Interviewer: The target is a DUF7882 domain-containing protein from Mycobacteriaceae, possibly just one domain of it: MATLRCGEQDLPLTFTNEFLAHLQVAVHRRFAHAGGFFVTGTHPVSDGHEATVSYWLGPTTPLVFSYDIRNESGERIPPVTLDHEEIEAMLEAMDRPVGVHLTGEVWLTFRDRV

The starting design is a 72-residue minibinder: PTVIDVEGKEYEVIGVEKKTKHRAILYLVSDGVSRKARVYVDDKMAIVNFKGVFYQLDAKSYRALVKYLKSQ

This is the structural model for those sequences.
């Protein structure tokens, strides 16, 4: 499965090659003209419950994009052809409070800052 | 009918426009309202772009979608 490493930690999220390839281009464009964004997903946590977690990705975050070269049948996965509309959709998603949202509901609770 | 769950709400898949082996546009209906949604799909999972948010389908929805796509 395609994966994304942020700093010293692989995100506990998986992607298709096509999704991750478009995300990689969108990240490049976003960091060139704006700032960081969130990737939000739902995954198991230590006590057997699921949690929705938002991960911050910024221009200084070391990122590693890892792609599958073969599917479960052992066939070579073809190269990704980029679609500008999908890249733009990801850039729009990056402006949302939850950013690129992959699974689960996200309940953002604002805490008092006073 | 082919039904998928996108973030806790069920949608009937009523049509598809295949773009590549791994990307398509789905036509979804819930409560009489139809919407387009772009999907990334491979042999392990599917990710749906719905209203500008990306959702990974659960296993049941993924299997239903793959079965539907094979029939088209």
């Amino acid at each position: 499965m395609a994966t994304l490493r942020c700093g010293e930690q692989d995100l506990p999220l998986t992607f298709t090659n096509e999704f991750l390839a478009h995300l990689q281009v969108a990240v490049h464009r976003r960091f060139a003209h704006a700032g960081g964004f969130f990737v939000t997903g739902t995954h198991p946590v230590s006590d057997g419950h699921e949690a929705t977690v938002s991960y911050w990705l910024g221009p200084t975050t070391p990122l590693v994009f890892s792609y599958d070269i073969r599917n479960e049948s052992g066939e070579r996965i073809p190269p990704v052809t980029l679609d500008h509309e999908e890249i733009e959709a990801m850039l729009e998603a990056m402006d949302r409070p939850v950013g690129v949202h992959l699974t689960g509901e996200v309940w953002l609770t604002f805490r008092d800052r006073v | 009918p082919t039904v998928i769950d996108v973030e806790g709400k069920e949608y009937e898949v009523i049509g598809v426009e295949k773009k590549t082996k791994h990307r398509a546009i789905l036509y979804l209906v819930s409560d009489g309202v139809s919407r387009k949604a772009r999907v990334y799909v491979d042999d392990k999972m599917a990710i749906v772009n719905f209203k500008g948010v990306f959702y990974q389908l659960d296993a049941k929805s993924y299997r239903a979608l793959v079965k539907y796509l094979k029939s088209q």

How does it sit?

Designer: All structures and outcomes here are model predictions, not experimental measurements. The binder's Arg23 forms salt bridges with target Glu18 and Asp83, and its Arg38 with target Glu85 and Glu86. Its Tyr40, Ile47 and Phe54 gather around target Phe19. Binder Phe54 and Gln56 also make backbone hydrogen bonds to target His101 and Leu102, respectively.

Interviewer: What happens to the binder with isoleucine in place of Glu7, phenylalanine in place of Arg38 and proline in place of Tyr40?

Designer: That mutant ranks far lower than the reference, our best design so far. It has no reliable pose, so I can only reason from the old contacts. Phenylalanine cannot replace Arg38's salt bridges, and proline probably disrupts the strand while removing Tyr40's hydrogen bond to target Glu86.

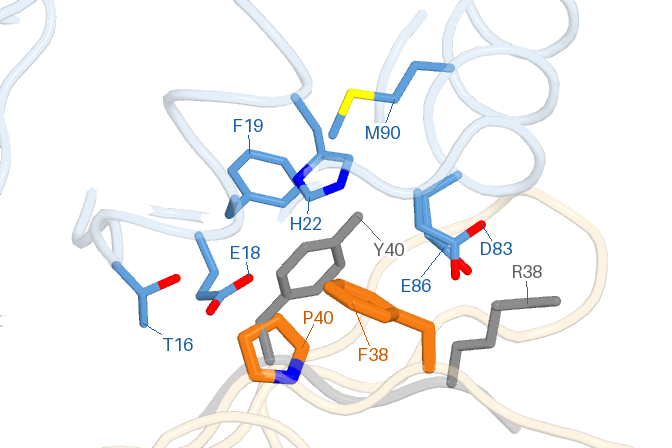
Proline in place of Tyr40 and phenylalanine in place of Arg38 near target Phe19 and Glu86, with old side chains gray, new ones orange and target residues blue. Here and below, any dashes link polar atoms that lie close in one sampled model; the text follows the consensus of the predictions, so the two can differ.

Interviewer: And arginine in place of Tyr40, glutamine in place of Val53 and asparagine in place of Gln56?

Designer: It is a poorer predicted binder, and its placement is uncertain. Arginine might suit the nearby acids, but loses the ring against target Phe19. Val53's contact with target His101 may also suffer.

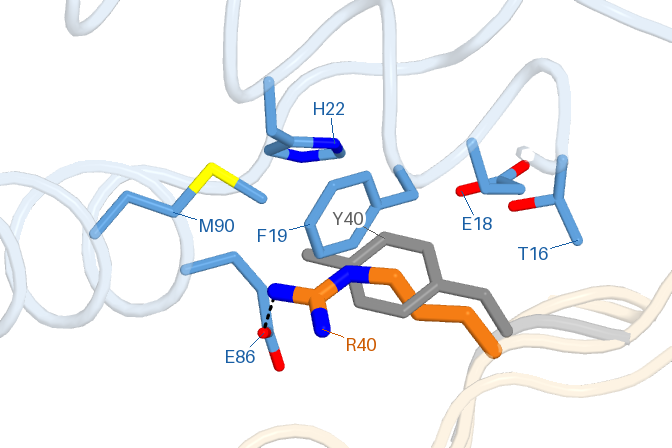
Arginine in place of Tyr40, with target Glu18, Phe19 and Glu86.

Interviewer: What about glutamine in place of Arg23 and leucine in place of Val41?

Designer: The calculation disfavors it, and no clear pose emerges. Val41 has no steady target contact, so I suspect the lost charge facing target Glu18 and Asp83.

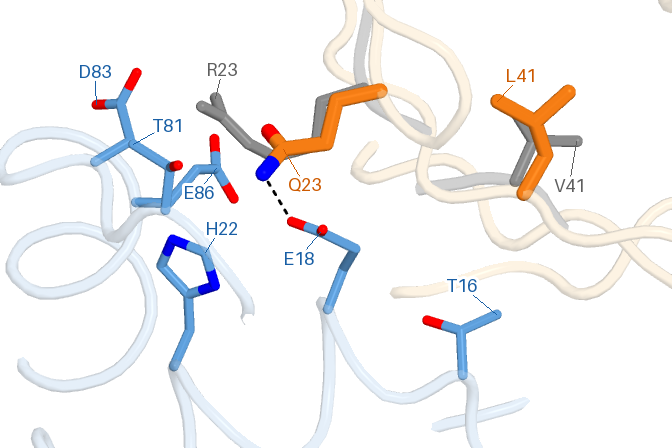
Glutamine in place of Arg23 and leucine in place of Val41, with target Glu18 and Asp83.

Interviewer: Suppose we put lysine in place of Arg23, arginine in place of Lys44 and lysine in place of Phe54?

Designer: Predicted binding is much weaker, with no dependable pose. Two mutations conserve charge, but Lys54 brings a charge to where the ring meets target Phe19, Val100 and Leu102. That greasy patch probably tolerates it badly.

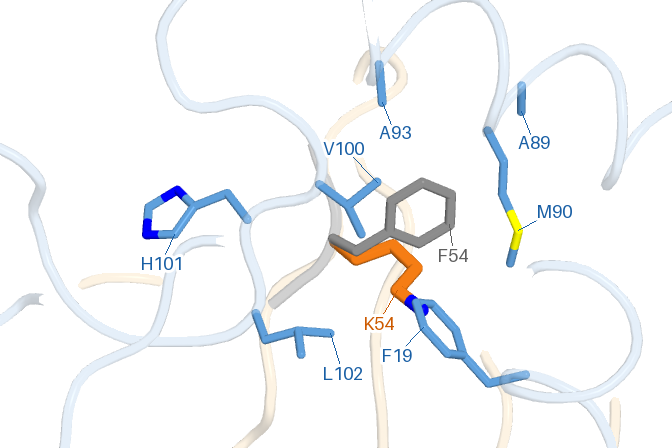
Lysine in place of Phe54, overlaid on the reference pose, with target Phe19, Val100 and Leu102.

Interviewer: How about asparagine in place of Arg38 and tyrosine in place of Ile47?

Designer: This ranks lower, and the model cannot place it firmly. Asparagine lacks arginine's reach and charge, while tyrosine may crowd target Phe19, which Ile47 touches.

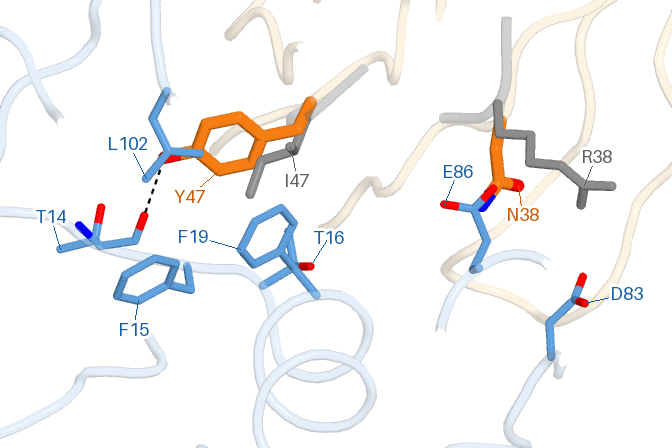
Tyrosine in place of Ile47 and asparagine in place of Arg38, with target Phe19 and Glu86.

Interviewer: Take glutamine in place of Arg38 and histidine in place of Phe54.

Designer: The pair is strongly disfavored by the calculation, leaving the pose unresolved. Glutamine forms no salt bridges, and histidine offers the hydrophobic patch a smaller, more polar ring. Either could be responsible.

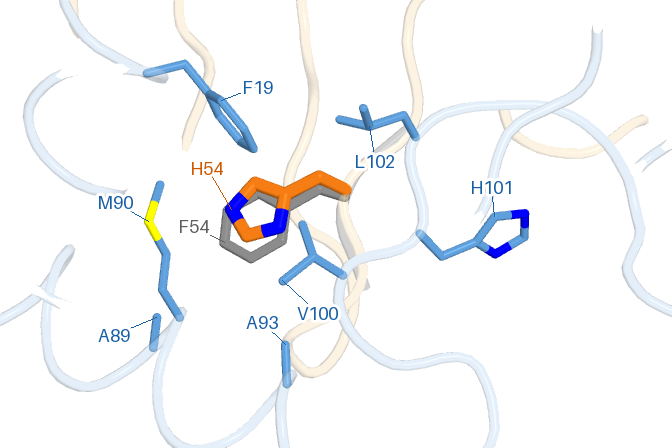
Histidine in place of Phe54, overlaid on the reference pose, with target Phe19, Val100 and Leu102.

Interviewer: And glutamine in place of Arg38 with phenylalanine in place of Gln56?

Designer: It ranks far lower, again without a trustworthy pose. Gln56 binds through its backbone, which phenylalanine could in principle do too. The shared loss of Arg38 is suggestive, though it is never isolated.

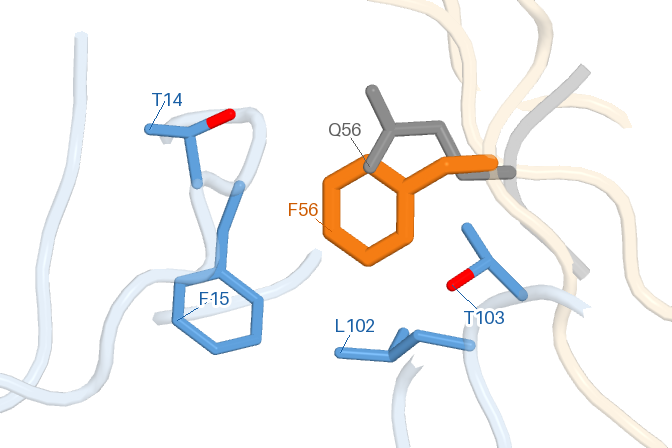
Phenylalanine in place of Gln56, overlaid on the reference pose, with target Thr14, Leu102 and Thr103.

Interviewer: What of leucine in place of Glu7, threonine in place of Arg23 and serine in place of Val53?

Designer: We get a much poorer predicted binder that the model cannot position. Glu7 only grazes the target, so likelier costs are Arg23's salt bridges and Val53's contact with target His101.

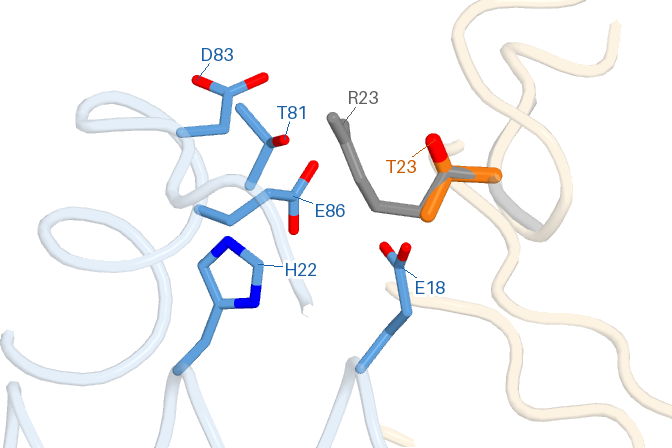
Threonine in place of Arg23, overlaid on the reference pose, with target Glu18 and Asp83.

Interviewer: Consider asparagine in place of Arg38, valine in place of Ile47 and alanine in place of Gly52.

Designer: The ranking falls sharply, and the pose is unsettled. Besides the missing arginine, valine offers target Phe19 less surface, and alanine may strain a loop that skims target Ala93 and Arg96.

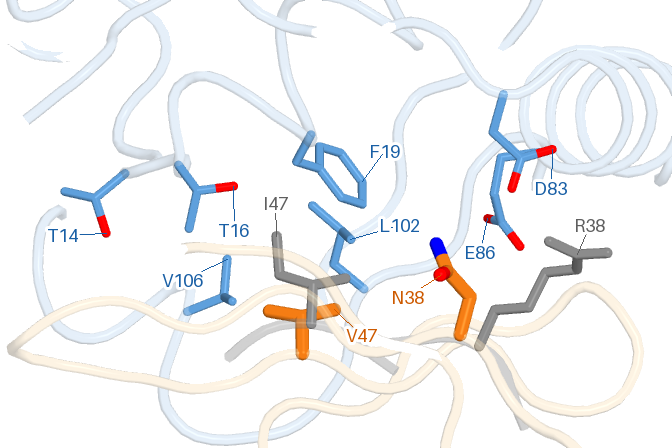
Asparagine in place of Arg38 and valine in place of Ile47, with target Phe19 and Glu86.

Interviewer: What does the model make of asparagine in place of Glu7, lysine in place of Arg38 and tyrosine in place of Lys44?

Designer: It predicts much weaker binding, with no firm placement. Lysine keeps the charge at 38, but may not span two glutamates as arginine's broad tip does. Tyrosine also removes a positive charge beside target Glu72.

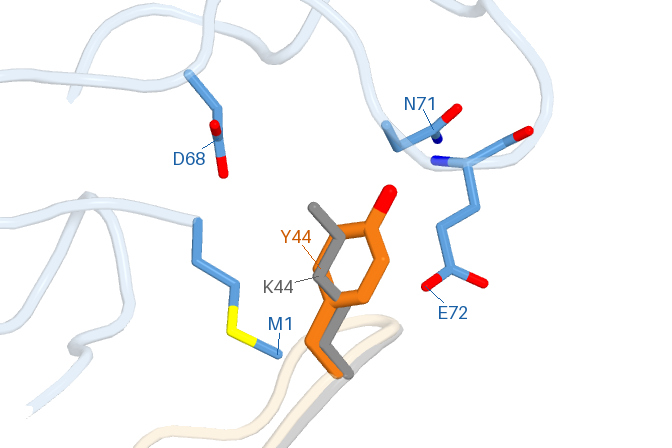
Tyrosine in place of Lys44, overlaid on the reference pose, with target Met1, Asp68 and Glu72.

Interviewer: And asparagine in place of Glu7 with tyrosine in place of Phe54?

Designer: That is disfavored by the calculation, and the pose is doubtful. The added hydroxyl may be awkward to bury near target Val100 and Leu102, although Asn7 could contribute.

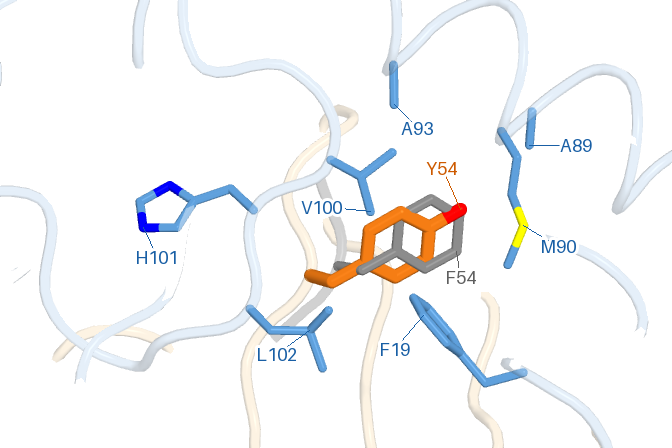
Tyrosine in place of Phe54, with target Phe19, Val100 and Leu102.

Interviewer: How about glutamate in place of Asp5 and lysine in place of Gln56?

Designer: This is a better predicted binder and becomes the reference, carrying both mutations forward. Lys56 hydrogen-bonds to target Thr14 and touches target Val106, while its backbone partner shifts from Leu102 to Thr103. Binder Phe54 also gains side contact with target His101. Position 5 has no steady contact before or after, so the long lysine seems the likelier contributor.

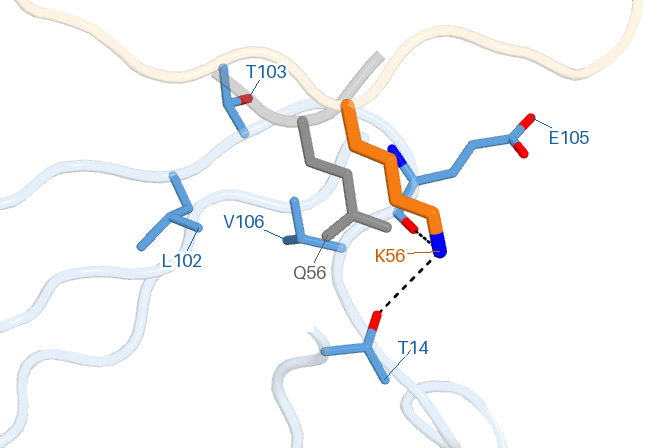
Lysine in place of Gln56, with target Thr14, Thr103 and Val106.

Interviewer: What about asparagine in place of His22, histidine in place of Tyr40 and glutamate in place of Lys51?

Designer: It ranks far below the new reference and lacks a convincing pose. Binder His22 and Tyr40 both touch target Glu18, and the shorter His40 may miss tyrosine's bond to target Glu86. Lys51 bonds to target Arg96 through its backbone, so the charge reversal is harder to interpret.

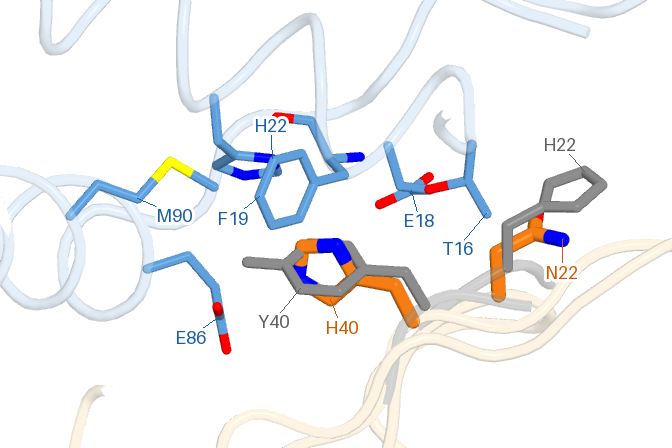
Histidine in place of Tyr40 and asparagine in place of His22, with target Glu18, Phe19 and Glu86.

Interviewer: Now take leucine in place of Ile4, asparagine in place of His22 and asparagine in place of Asp58.

Designer: This mutant is predicted to bind much more tightly, and all three mutations enter the reference. Ile4 has no steady contact, whereas Leu4 nestles against target Leu108 and Phe110. Beside it, binder Thr2 meets Phe110, and binder Val3 pairs backbones with target Arg111. Asn58 settles against target Glu105, which Asp58 only brushes, plausibly because the repulsion is gone. Asn22 keeps its contact with target Glu18.

Some contacts disappear: binder Arg23's hydrogen bond to target Thr81, Val53's contact with His101, and Lys56's backbone bond to Thr103. The more engaged first strand may outweigh these losses, but no single mutation can take the credit.

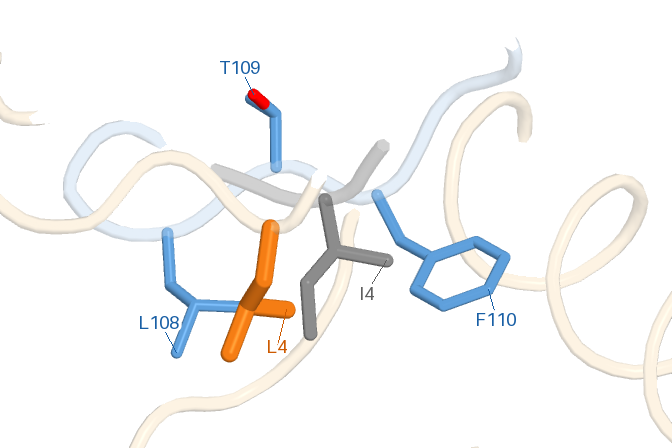
Leucine in place of Ile4, with the old binder overlaid on the new pose beside target Leu108, Thr109 and Phe110.

Interviewer: What happens with tryptophan in place of Pro1, asparagine in place of Lys44 and serine in place of Phe54?

Designer: The calculation strongly disfavors it. Ser54 keeps the backbone bonds and still touches target Phe19 and Leu102, but loses contact with Met90 and Val100. Asn44 gives up a salt bridge to target Asp68, and Trp1 loses the backbone bond to target Arg113. Each could contribute.

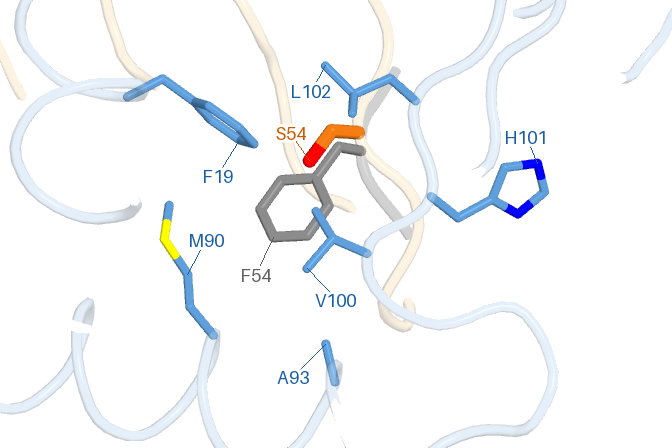
Serine in place of Phe54, with target Phe19, Met90, Val100 and Leu102.

Interviewer: And asparagine in place of Glu7, aspartate in place of Lys44 and aspartate in place of Ser61?

Designer: It is a far poorer predicted binder. Asp44 trades the salt bridge for a like charge near target Glu72, a probable penalty. Asn7 keeps only the backbone bond to target Trp107. Asp61 retains serine's contacts, but binder Leu26 and Ala64 lose touch with target Phe110.

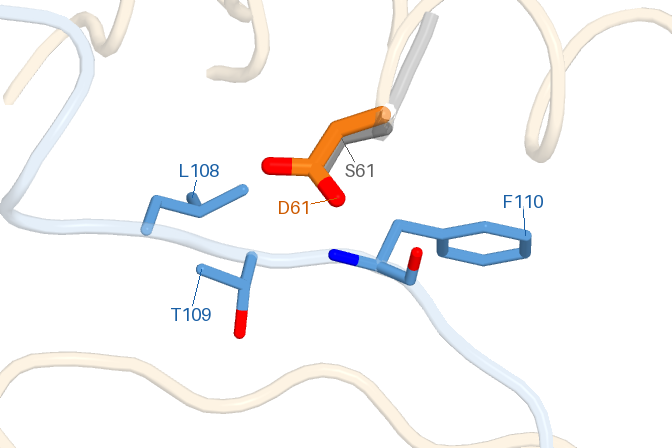
Aspartate in place of Ser61, with target Leu108, Thr109 and Phe110.

Interviewer: What about arginine in place of Thr20 and tyrosine in place of Lys51?

Designer: That ranks much lower. Arg20 loses threonine's faint contact with target Glu18, and Tyr51 loses the backbone bond to target Arg96. Binder Arg23 gains contacts, while Thr2 and Val3 let go of target Phe110 and Arg111. The local changes don't explain that distant loosening.

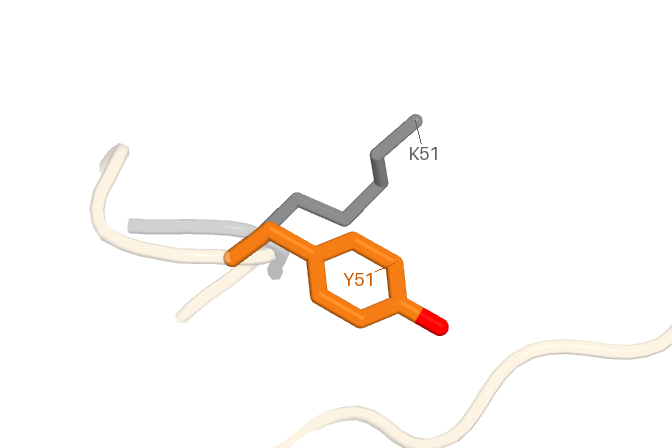
Tyrosine in place of Lys51, with no target residue close enough to be drawn.

Interviewer: Which design comes out best overall?

Designer: The one with leucine in place of Ile4, glutamate in place of Asp5, asparagine in place of His22, lysine in place of Gln56 and asparagine in place of Asp58. It ranks far above the start, with a confidently predicted interface.

Its sequence is: PTVLEVEGKEYEVIGVEKKTKNRAILYLVSDGVSRKARVYVDDKMAIVNFKGVFYKLNAKSYRALVKYLKSQ

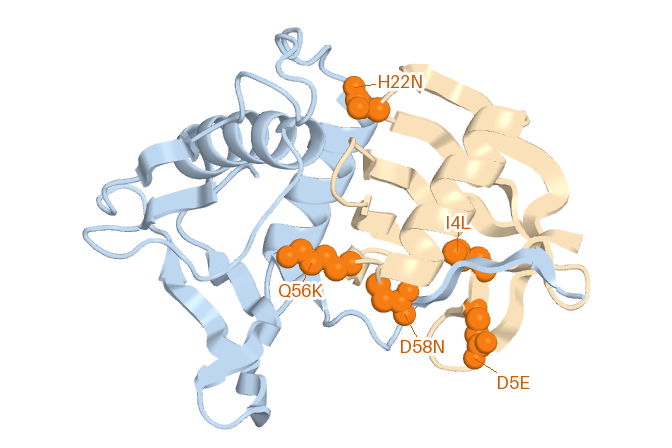
The final complex, with the target pale blue, the binder pale orange and side chains that differ from the start as orange spheres.

Interviewer: So what does this target want from a binder?

Designer: The predictions favor covering two hydrophobic patches, though combined mutations make each position's role an inference. Around target Phe19, they favor phenylalanine at binder position 54, tyrosine at 40 and isoleucine at 47. Around target Leu108 and Phe110, they favor nonpolar side chains such as binder Leu4, Leu26 and Leu65, with the first strand pairing along target Trp107 to Arg113.

They also favor complementary charges: binder Arg23 and Arg38 facing the acidic cluster, Lys44 by target Asp68, and Glu5 and Glu10 by target Arg111. Lysine at 56 reaches target Thr14, and neutral asparagine at 58 suits target Glu105. They argue against polar replacements for Phe54, giving up either arginine, proline at 40, and an acid at 44.